# Mutating a minibinder against a MarR family regulator

The target is a DNA-binding transcriptional regulator of the MarR family from Rhodanobacter glycinis.

Target sequence: MNNTRLNEELIDCLFAIRIQIHTELKELARDAGLTDTQTDVLWRLSREAEMTARRLAELLQCDASTATSMIDRLEKRGLVRRIPHPSDRRAKLIQLTPAGCELRDRVIRHTSAHSPFVRLDRPRRLQLHALLRDVVDGTTTEGETSPGSNNHAKGPR

Starting minibinder: SIDEVYREIIRRIERLHRKGYISEEDLRRVKRQIRREYERLRDLGDEEGARLLRSHAFQFLPP

Predicted complex (target, then binder):
Amino acid sequence: MNNTRLNEELIDCLFAIRIQIHTELKELARDAGLTDTQTDVLWRLSREAEMTARRLAELLQCDASTATSMIDRLEKRGLVRRIPHPSDRRAKLIQLTPAGCELRDRVIRHTSAHSPFVRLDRPRRLQLHALLRDVVDGTTTEGETSPGSNNHAKGPR
Amino acid sequence: SIDEVYREIIRRIERLHRKGYISEEDLRRVKRQIRREYERLRDLGDEEGARLLRSHAFQFLPP
């Protein structure tokens, strides 16, 4: 297998893992009476510190009325709330309520316990974690200037 | 169009199944989830429906 094919297979593995995790996550959320789209909204709210209806519409690539309707349904269920934006009186922030956070946390705990990663014993999961950290951390963000100049020049040695 | 987006998403998922990366049960589950969303979104207009379907599918298959 050449390196191009190997990289494609690794990417396919990641997609398959993502499918398994998110499929399980959505089935658990549906047992709580949420649609797939409402579940997507809850997870986006957990990942963004300042979510407005406009930002949600942008993320979902839908119009503002569609995003507002999704938020209204979650608010009726007691899973999200609208609060005044601290610096823009014309906007409202959308936040998870304590019940919304508890649902999110319950689904995450269950999904983690039943994730495809539990198929590996602990030593192999630790090895996989180290390899994934190498991949994630291997990209240098030298666009931000580092204070030190610890990079080796292309010198002889 | 939303129809083209839907067919592309299904094709990608079916490819993972053919390569042995997802089970037949997971294939059926995810196809059912995407089909439901596709049918709901068709009524929103073709461009908005296609954009929202891609956003939904992004949870499974990044662009």

Every structure and outcome here was computed rather than measured, so each statement about binding is a prediction from a modelled interface.

Round 1. The binder's tyrosine 21, in a loop, was changed to histidine. The starting design, which served as the baseline, had no reliable pose on the target, so Tyr21 had no known partners. The mutation was predicted to be tolerated, ranking about level with the baseline. The smaller, more polar ring left the pose just as uncertain and was not kept.

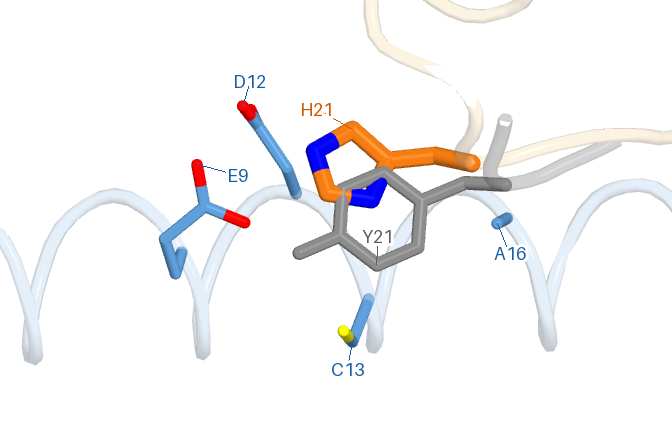
Tyrosine 21 to histidine near target Glu9, Asp12, Cys13 and Ala16, with the old side chain in gray, the new one in orange and target residues in blue. Only one of the repeated predictions is pictured each time, with dashes for its possible hydrogen bonds; only those that persist from model to model count as bonds in the text.

Round 2. Each of the binder's helices took a mutation: lysine 19 to asparagine, glutamate 37 to tyrosine and glutamate 48 to arginine. None of the old residues had dependable contacts. This design ranked worse than the baseline. It shifted the surface charge considerably, but with no settled pose, the loss could not be traced to any contact.

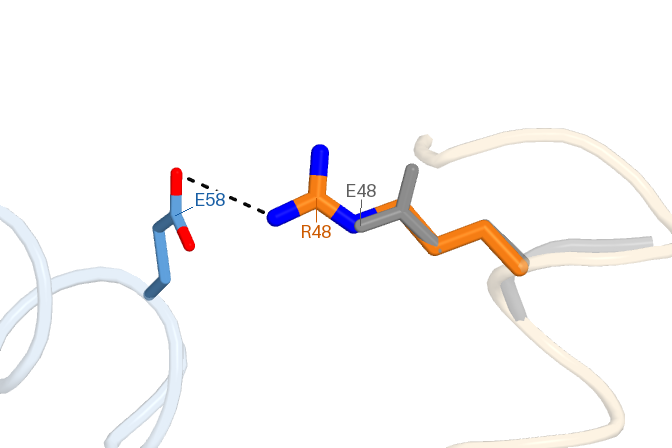
Glutamate 48 to arginine near target Glu58, with the old binder laid onto the new pose.

Round 3. In the binder's second helix, the mutations were arginine 29 to tyrosine, arginine 36 to tyrosine and glutamate 37 to leucine, all at positions without established partners. Together they were predicted to be damaging. Trading charged side chains for aromatic and aliphatic ones produced no convincing pose, and the set was dropped.

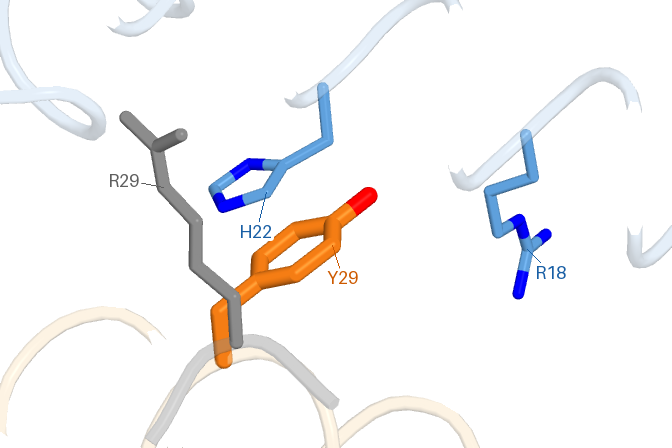
Arginine 29 to tyrosine near target Arg18 and His22, with the old binder laid onto the new pose.

Round 4. This round combined arginine 15 to glutamate, arginine 29 to histidine and glutamate 48 to aspartate, one in each binder helix. What the old side chains touched was unknown. The more acidic binder ranked worse. Its placement also stayed uncertain, so contacts offered no explanation.

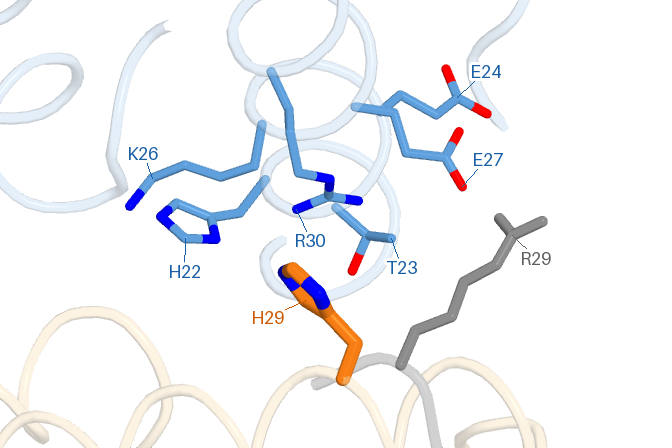
Arginine 29 to histidine near target His22, Thr23, Glu24, Lys26, Glu27 and Arg30.

Round 5. Near the end of the binder's third helix, a residue with no defined contacts was mutated, phenylalanine 60 to methionine. The ranking hardly moved. Met60 rested against the target's His22, suggesting that a flexible hydrophobic chain could reach this surface, but the baseline stayed as it was.

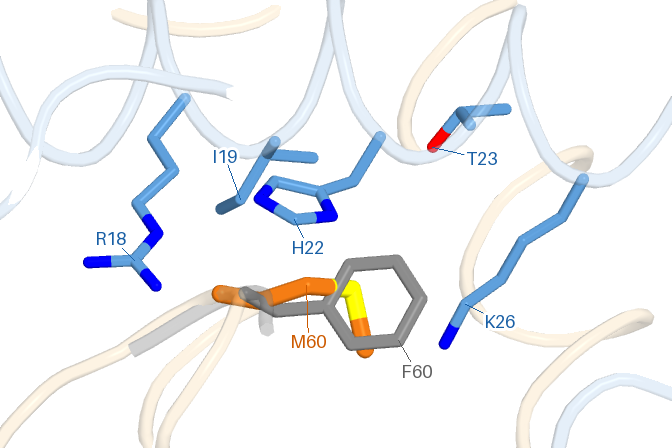
Phenylalanine 60 to methionine near target Arg18, Ile19, His22, Thr23 and Lys26.

Round 6. The binder's lysine 19 went to serine, aspartate 26 to lysine and phenylalanine 58 to leucine, again one mutation per helix and none with known partners. The combination was predicted to be damaging. No trustworthy pose emerged, and the charge changes could not be separated from the loss of the aromatic ring.

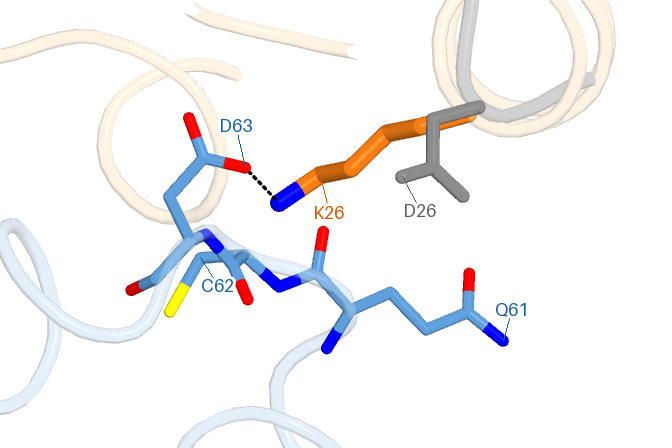
Aspartate 26 to lysine near target Gln61, Cys62 and Asp63, with the old binder laid onto the new pose.

Round 7. Binder position 60, still without firm contacts in the baseline, was changed from phenylalanine to tryptophan. The larger ring was predicted to be tolerated, with no real gain, and was not kept. Trp60 lay against the target's Arg18 and His22. Taken with the methionine result, this suggested room for hydrophobic side chains of varied shape.

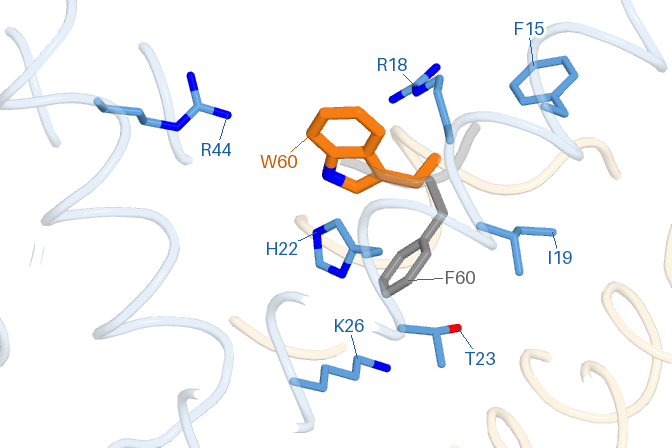
Phenylalanine 60 to tryptophan near target Phe15, Arg18, Ile19, His22, Thr23, Lys26 and Arg44.

Round 8. Aspartate 26 to glutamine and arginine 40 to glutamate, in the binder's second helix, were joined by glutamate 48 to glutamine in the third. The old residues had no reliable contacts. This design ranked better and became the baseline, now with a defined pose. Glu40 sat against the target's Thr35 and hydrogen bonded to the side chain and backbone of its Thr37. Gln48 packed against target Cys62 and Thr66 and hydrogen bonded to Thr66 and to Asp63, including its backbone. Gln26 only grazed target Gln20 and Arg119. An amide at position 48 can donate hydrogen bonds and would avoid glutamate's repulsion from Asp63, while Glu40 can accept them from threonine. Either may have helped, but no mutation was tested alone.

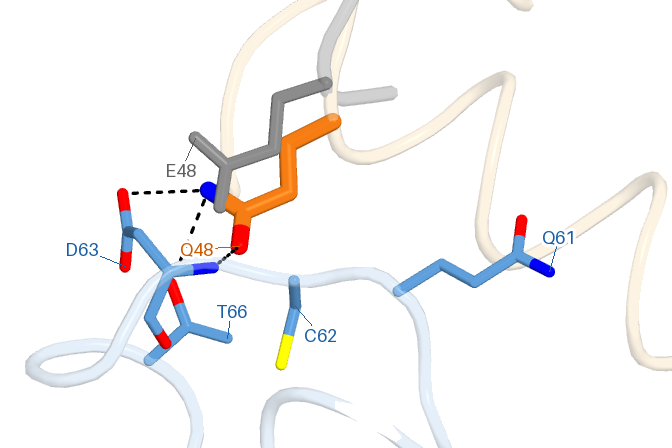
Glutamate 48 to glutamine near target Gln61, Cys62, Asp63 and Thr66.

Round 9. The mutations were tyrosine 21 to lysine, glutamine 48 to tryptophan and proline 62 to isoleucine. The binder's loop residues Tyr21 and Pro62 had touched the target's first helix, the former at Glu9, Asp12 and Cys13 and the latter at Phe15. Gln48 had held the hydrogen bonds to target Asp63 and Thr66. The result ranked far worse, and the pose became unreliable. Tryptophan probably could not reproduce the amide's bonding, though losing either loop ring could also have mattered.

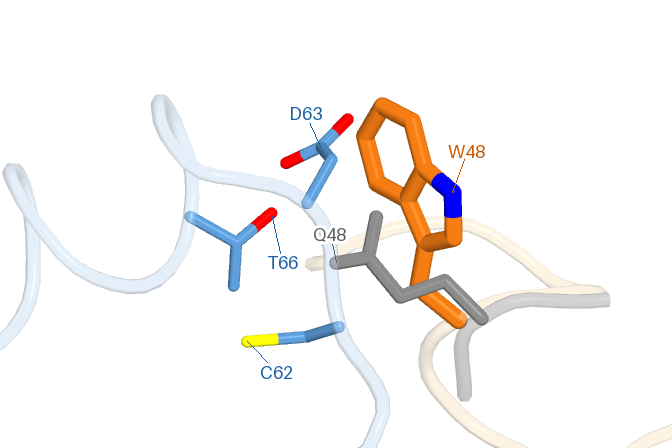
Glutamine 48 to tryptophan near target Cys62, Asp63 and Thr66.

Round 10. Three binder glutamines were replaced: glutamine 26 to phenylalanine, glutamine 33 to methionine and glutamine 59 to asparagine. Gln26 had been marginal, Gln33 had leaned on target Lys26, and Gln59 had made a backbone hydrogen bond with target Arg18. The set was predicted to be tolerated but no better, so it was left behind. Phe26 covered the target's Ile19, Gln20 and Thr23, Met33 reached its Thr23 and Lys26, and binder Arg51 met target Gln61. However, Asn59 only brushed Arg18, and binder Arg29 and Gln48 lost their packing on target Thr23 and Thr66, respectively. The gains and losses may have cancelled.

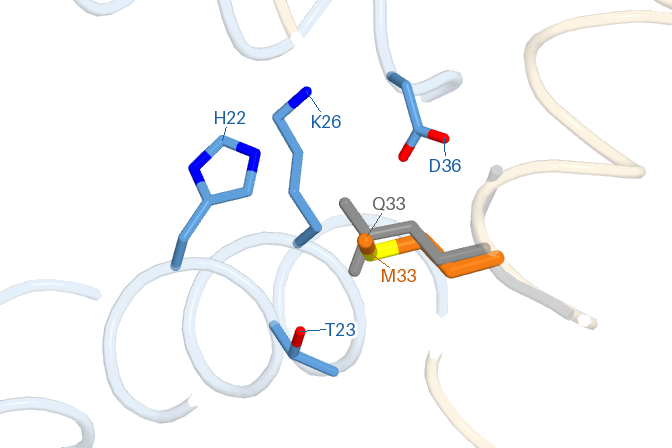
Glutamine 33 to methionine near target His22, Thr23, Lys26 and Asp36.

Round 11. In the binder's first helix, leucine 16, which packed against the target's Asp12, was mutated to tryptophan. This single mutation was predicted to be severely damaging. The model could no longer place the binder with confidence, perhaps because the bulky ring did not fit where leucine had sat.

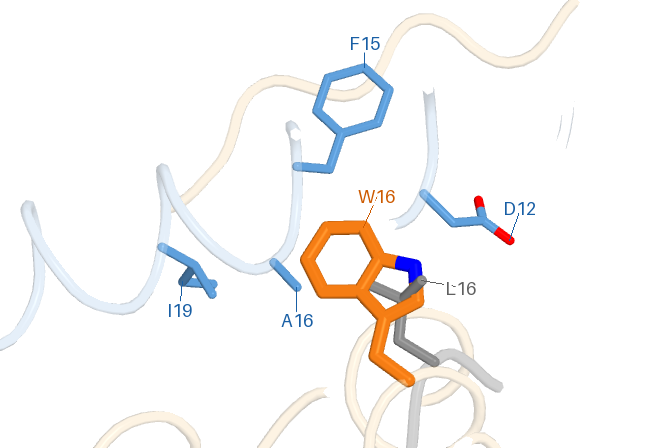
Leucine 16 to tryptophan near target Asp12, Phe15, Ala16 and Ile19.

Round 12. Leucine 16 to arginine came with glutamine 48 to leucine and phenylalanine 58 to glycine. In the baseline, Leu16 touched target Asp12, Gln48 bonded to target Asp63 and Thr66, and Phe58, in the binder's third helix, had no lasting target contact. The design ranked far worse and lost its defined pose. Each mutation was a plausible cause: arginine is longer than leucine and charged, a leucine side chain cannot hydrogen bond, and glycine tends to weaken helices.

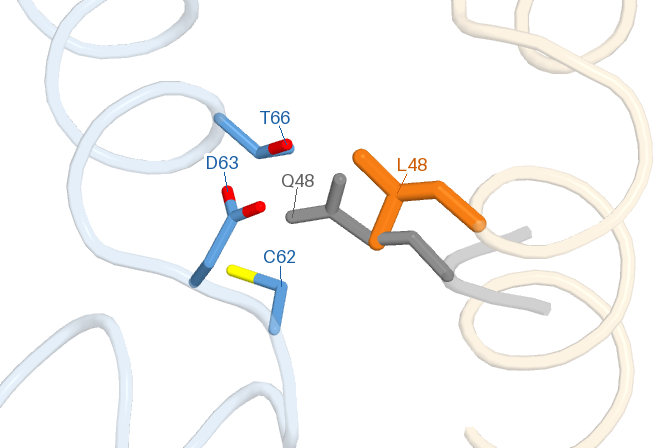
Glutamine 48 to leucine near target Cys62, Asp63 and Thr66.

Round 13. The binder's loop residue that lay against target Glu9, Asp12 and Cys13 was changed from tyrosine 21 to phenylalanine. The prediction was essentially neutral, and tyrosine stayed. Phe21 touched the same residues, which suggested that the ring supplied the packing and the hydroxyl added little.

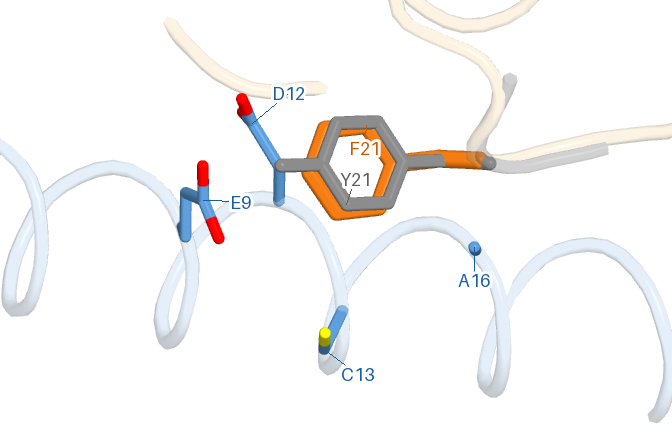
Tyrosine 21 to phenylalanine near target Glu9, Asp12, Cys13 and Ala16.

Round 14. In the binder's third helix, leucine 52 was changed to methionine. Leu52 had nestled against the target's Leu60 and Cys62. The mutation was predicted to be advantageous and was carried into the baseline. Met52 kept the same partners, but other contacts shifted. Binder Arg51 gained a salt bridge with target Asp63, Gln48 exchanged a hydrogen bond to that aspartate for packing, and Glu40 reached target Asp36. Binder Arg29 slipped off target Thr23. The unbranched, flexible side chain may have let the helix settle more comfortably against this hydrophobic patch.

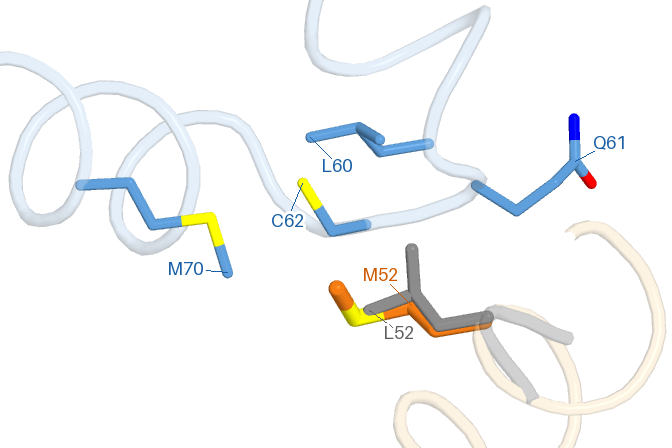
Leucine 52 to methionine near target Leu60, Gln61, Cys62 and Met70.

Round 15. Glutamine 33, in the binder's second helix and resting on target Lys26, was mutated to valine. This ranked better and became the new baseline. Val33 packed against both Thr23 and Lys26 of the target. Binder Arg29 returned to Thr23, and binder Glu37 and Glu40 gained hydrogen bonds to target His22 and Thr35, respectively, while binder His56 lost its bond to His22. Methionine had reached the same partners as valine in round 10 with no net gain, though alongside other mutations. Valine's compact shape may therefore have mattered as well as its hydrophobicity, allowing the helices to sit closer.

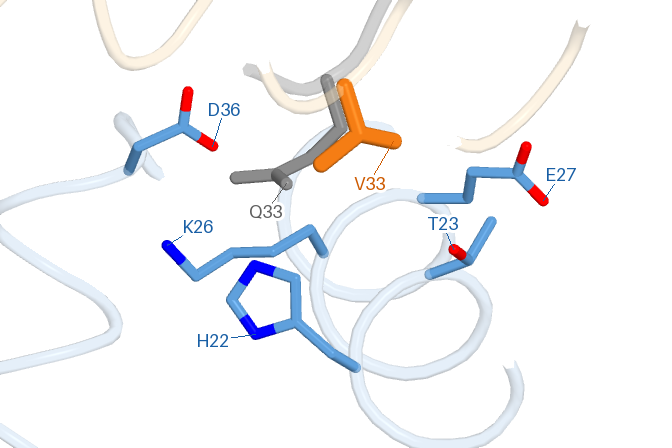
Glutamine 33 to valine near target His22, Thr23, Lys26, Glu27 and Asp36.

Round 16. The mutation was arginine 51 to tyrosine, in the binder's third helix. Arg51 had formed a salt bridge with target Asp63 and a hydrogen bond to the backbone of target Gln61. The substitution was predicted to be highly damaging. Tyr51 merely lay against Gln61, and packing was also lost between binder Glu40 and target Thr37, binder Gln48 and target Asp63, and binder Ser55 and target Gln61. Arginine's charge and hydrogen bond donors probably anchored this loop of the target in a way a neutral ring could not.

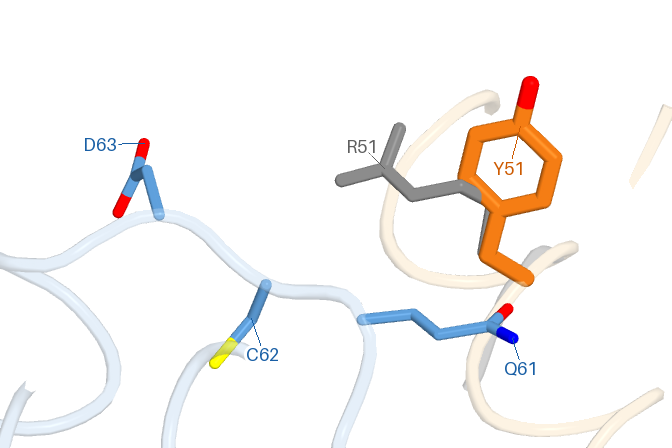
Arginine 51 to tyrosine near target Gln61, Cys62 and Asp63.

Round 17. This round paired valine 33 to aspartate and arginine 36 to methionine, in the binder's second helix, with methionine 52 to phenylalanine in the third. Val33 had packed on target Thr23 and Lys26, Arg36 had sat against the like-charged target Arg30, and Met52 had touched target Leu60 and Cys62. The combination ranked far worse, with no dependable pose. A charge at position 33 or a rigid ring at 52 may have outweighed any relief from removing the repulsion, but their effects could not be separated.

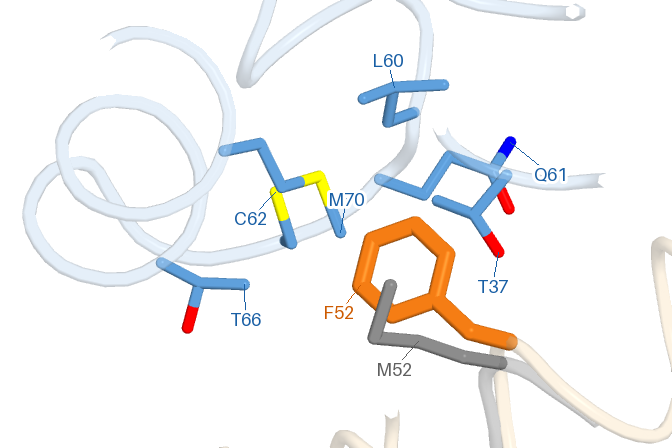
Methionine 52 to phenylalanine near target Thr37, Leu60, Gln61, Cys62, Thr66 and Met70.

The best design was the baseline from round 15. It carried aspartate 26 to glutamine, glutamine 33 to valine, arginine 40 to glutamate, glutamate 48 to glutamine and leucine 52 to methionine. It ranked far better than the start and had a confidently predicted interface.

Final minibinder: SIDEVYREIIRRIERLHRKGYISEEQLRRVKRVIRREYEELRDLGDEQGARMLRSHAFQFLPP

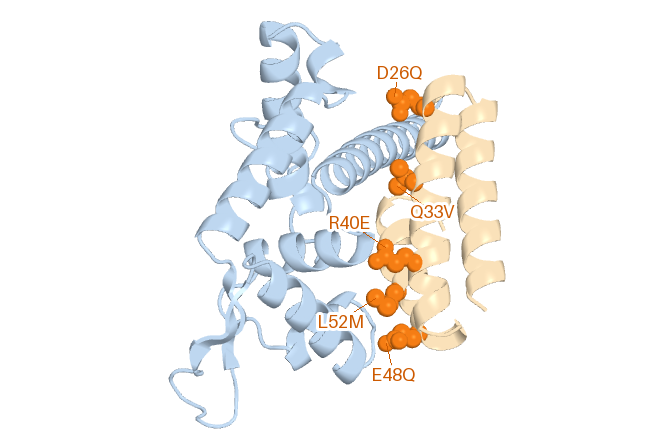
The final complex, with the target in pale blue, the binder in pale orange and the side chains that differ from the start as orange spheres.

Around the target's Leu60 to Thr66, the predictions favor a flexible hydrophobic residue flanked by hydrogen bond donors. Binder Met52 covered Leu60 and Cys62, Arg51 paired with Asp63 and the Gln61 backbone, and Gln48 bonded to Thr66 and the Asp63 backbone. Nearby, the target's Thr35 and Thr37 appear to suit an acceptor such as binder Glu40. The evidence for Met52 and Arg51 came from single mutations, whereas Glu40 and Gln48 were only tested in combinations.

Along the target's first helix, the predictions favor a compact hydrophobic residue at binder position 33, against Thr23 and Lys26, along with leucine at 16 and an aromatic ring at 21 near Asp12. Phe60 covered target Arg18, Ile19 and His22, and other large hydrophobic residues were tolerated there in the starting design. Complementary charges completed the modelled interface, with binder Lys19 meeting target Asp12, Arg29 meeting Glu24 and Glu27, and Glu37 meeting Lys26, although none was tested alone.

The predictions argue most clearly against tryptophan at binder position 16 and against trading Arg51 for tyrosine. More tentatively, since these came with other mutations, they disfavor hydrophobic replacements for Gln48, aspartate at 33 and phenylalanine at 52.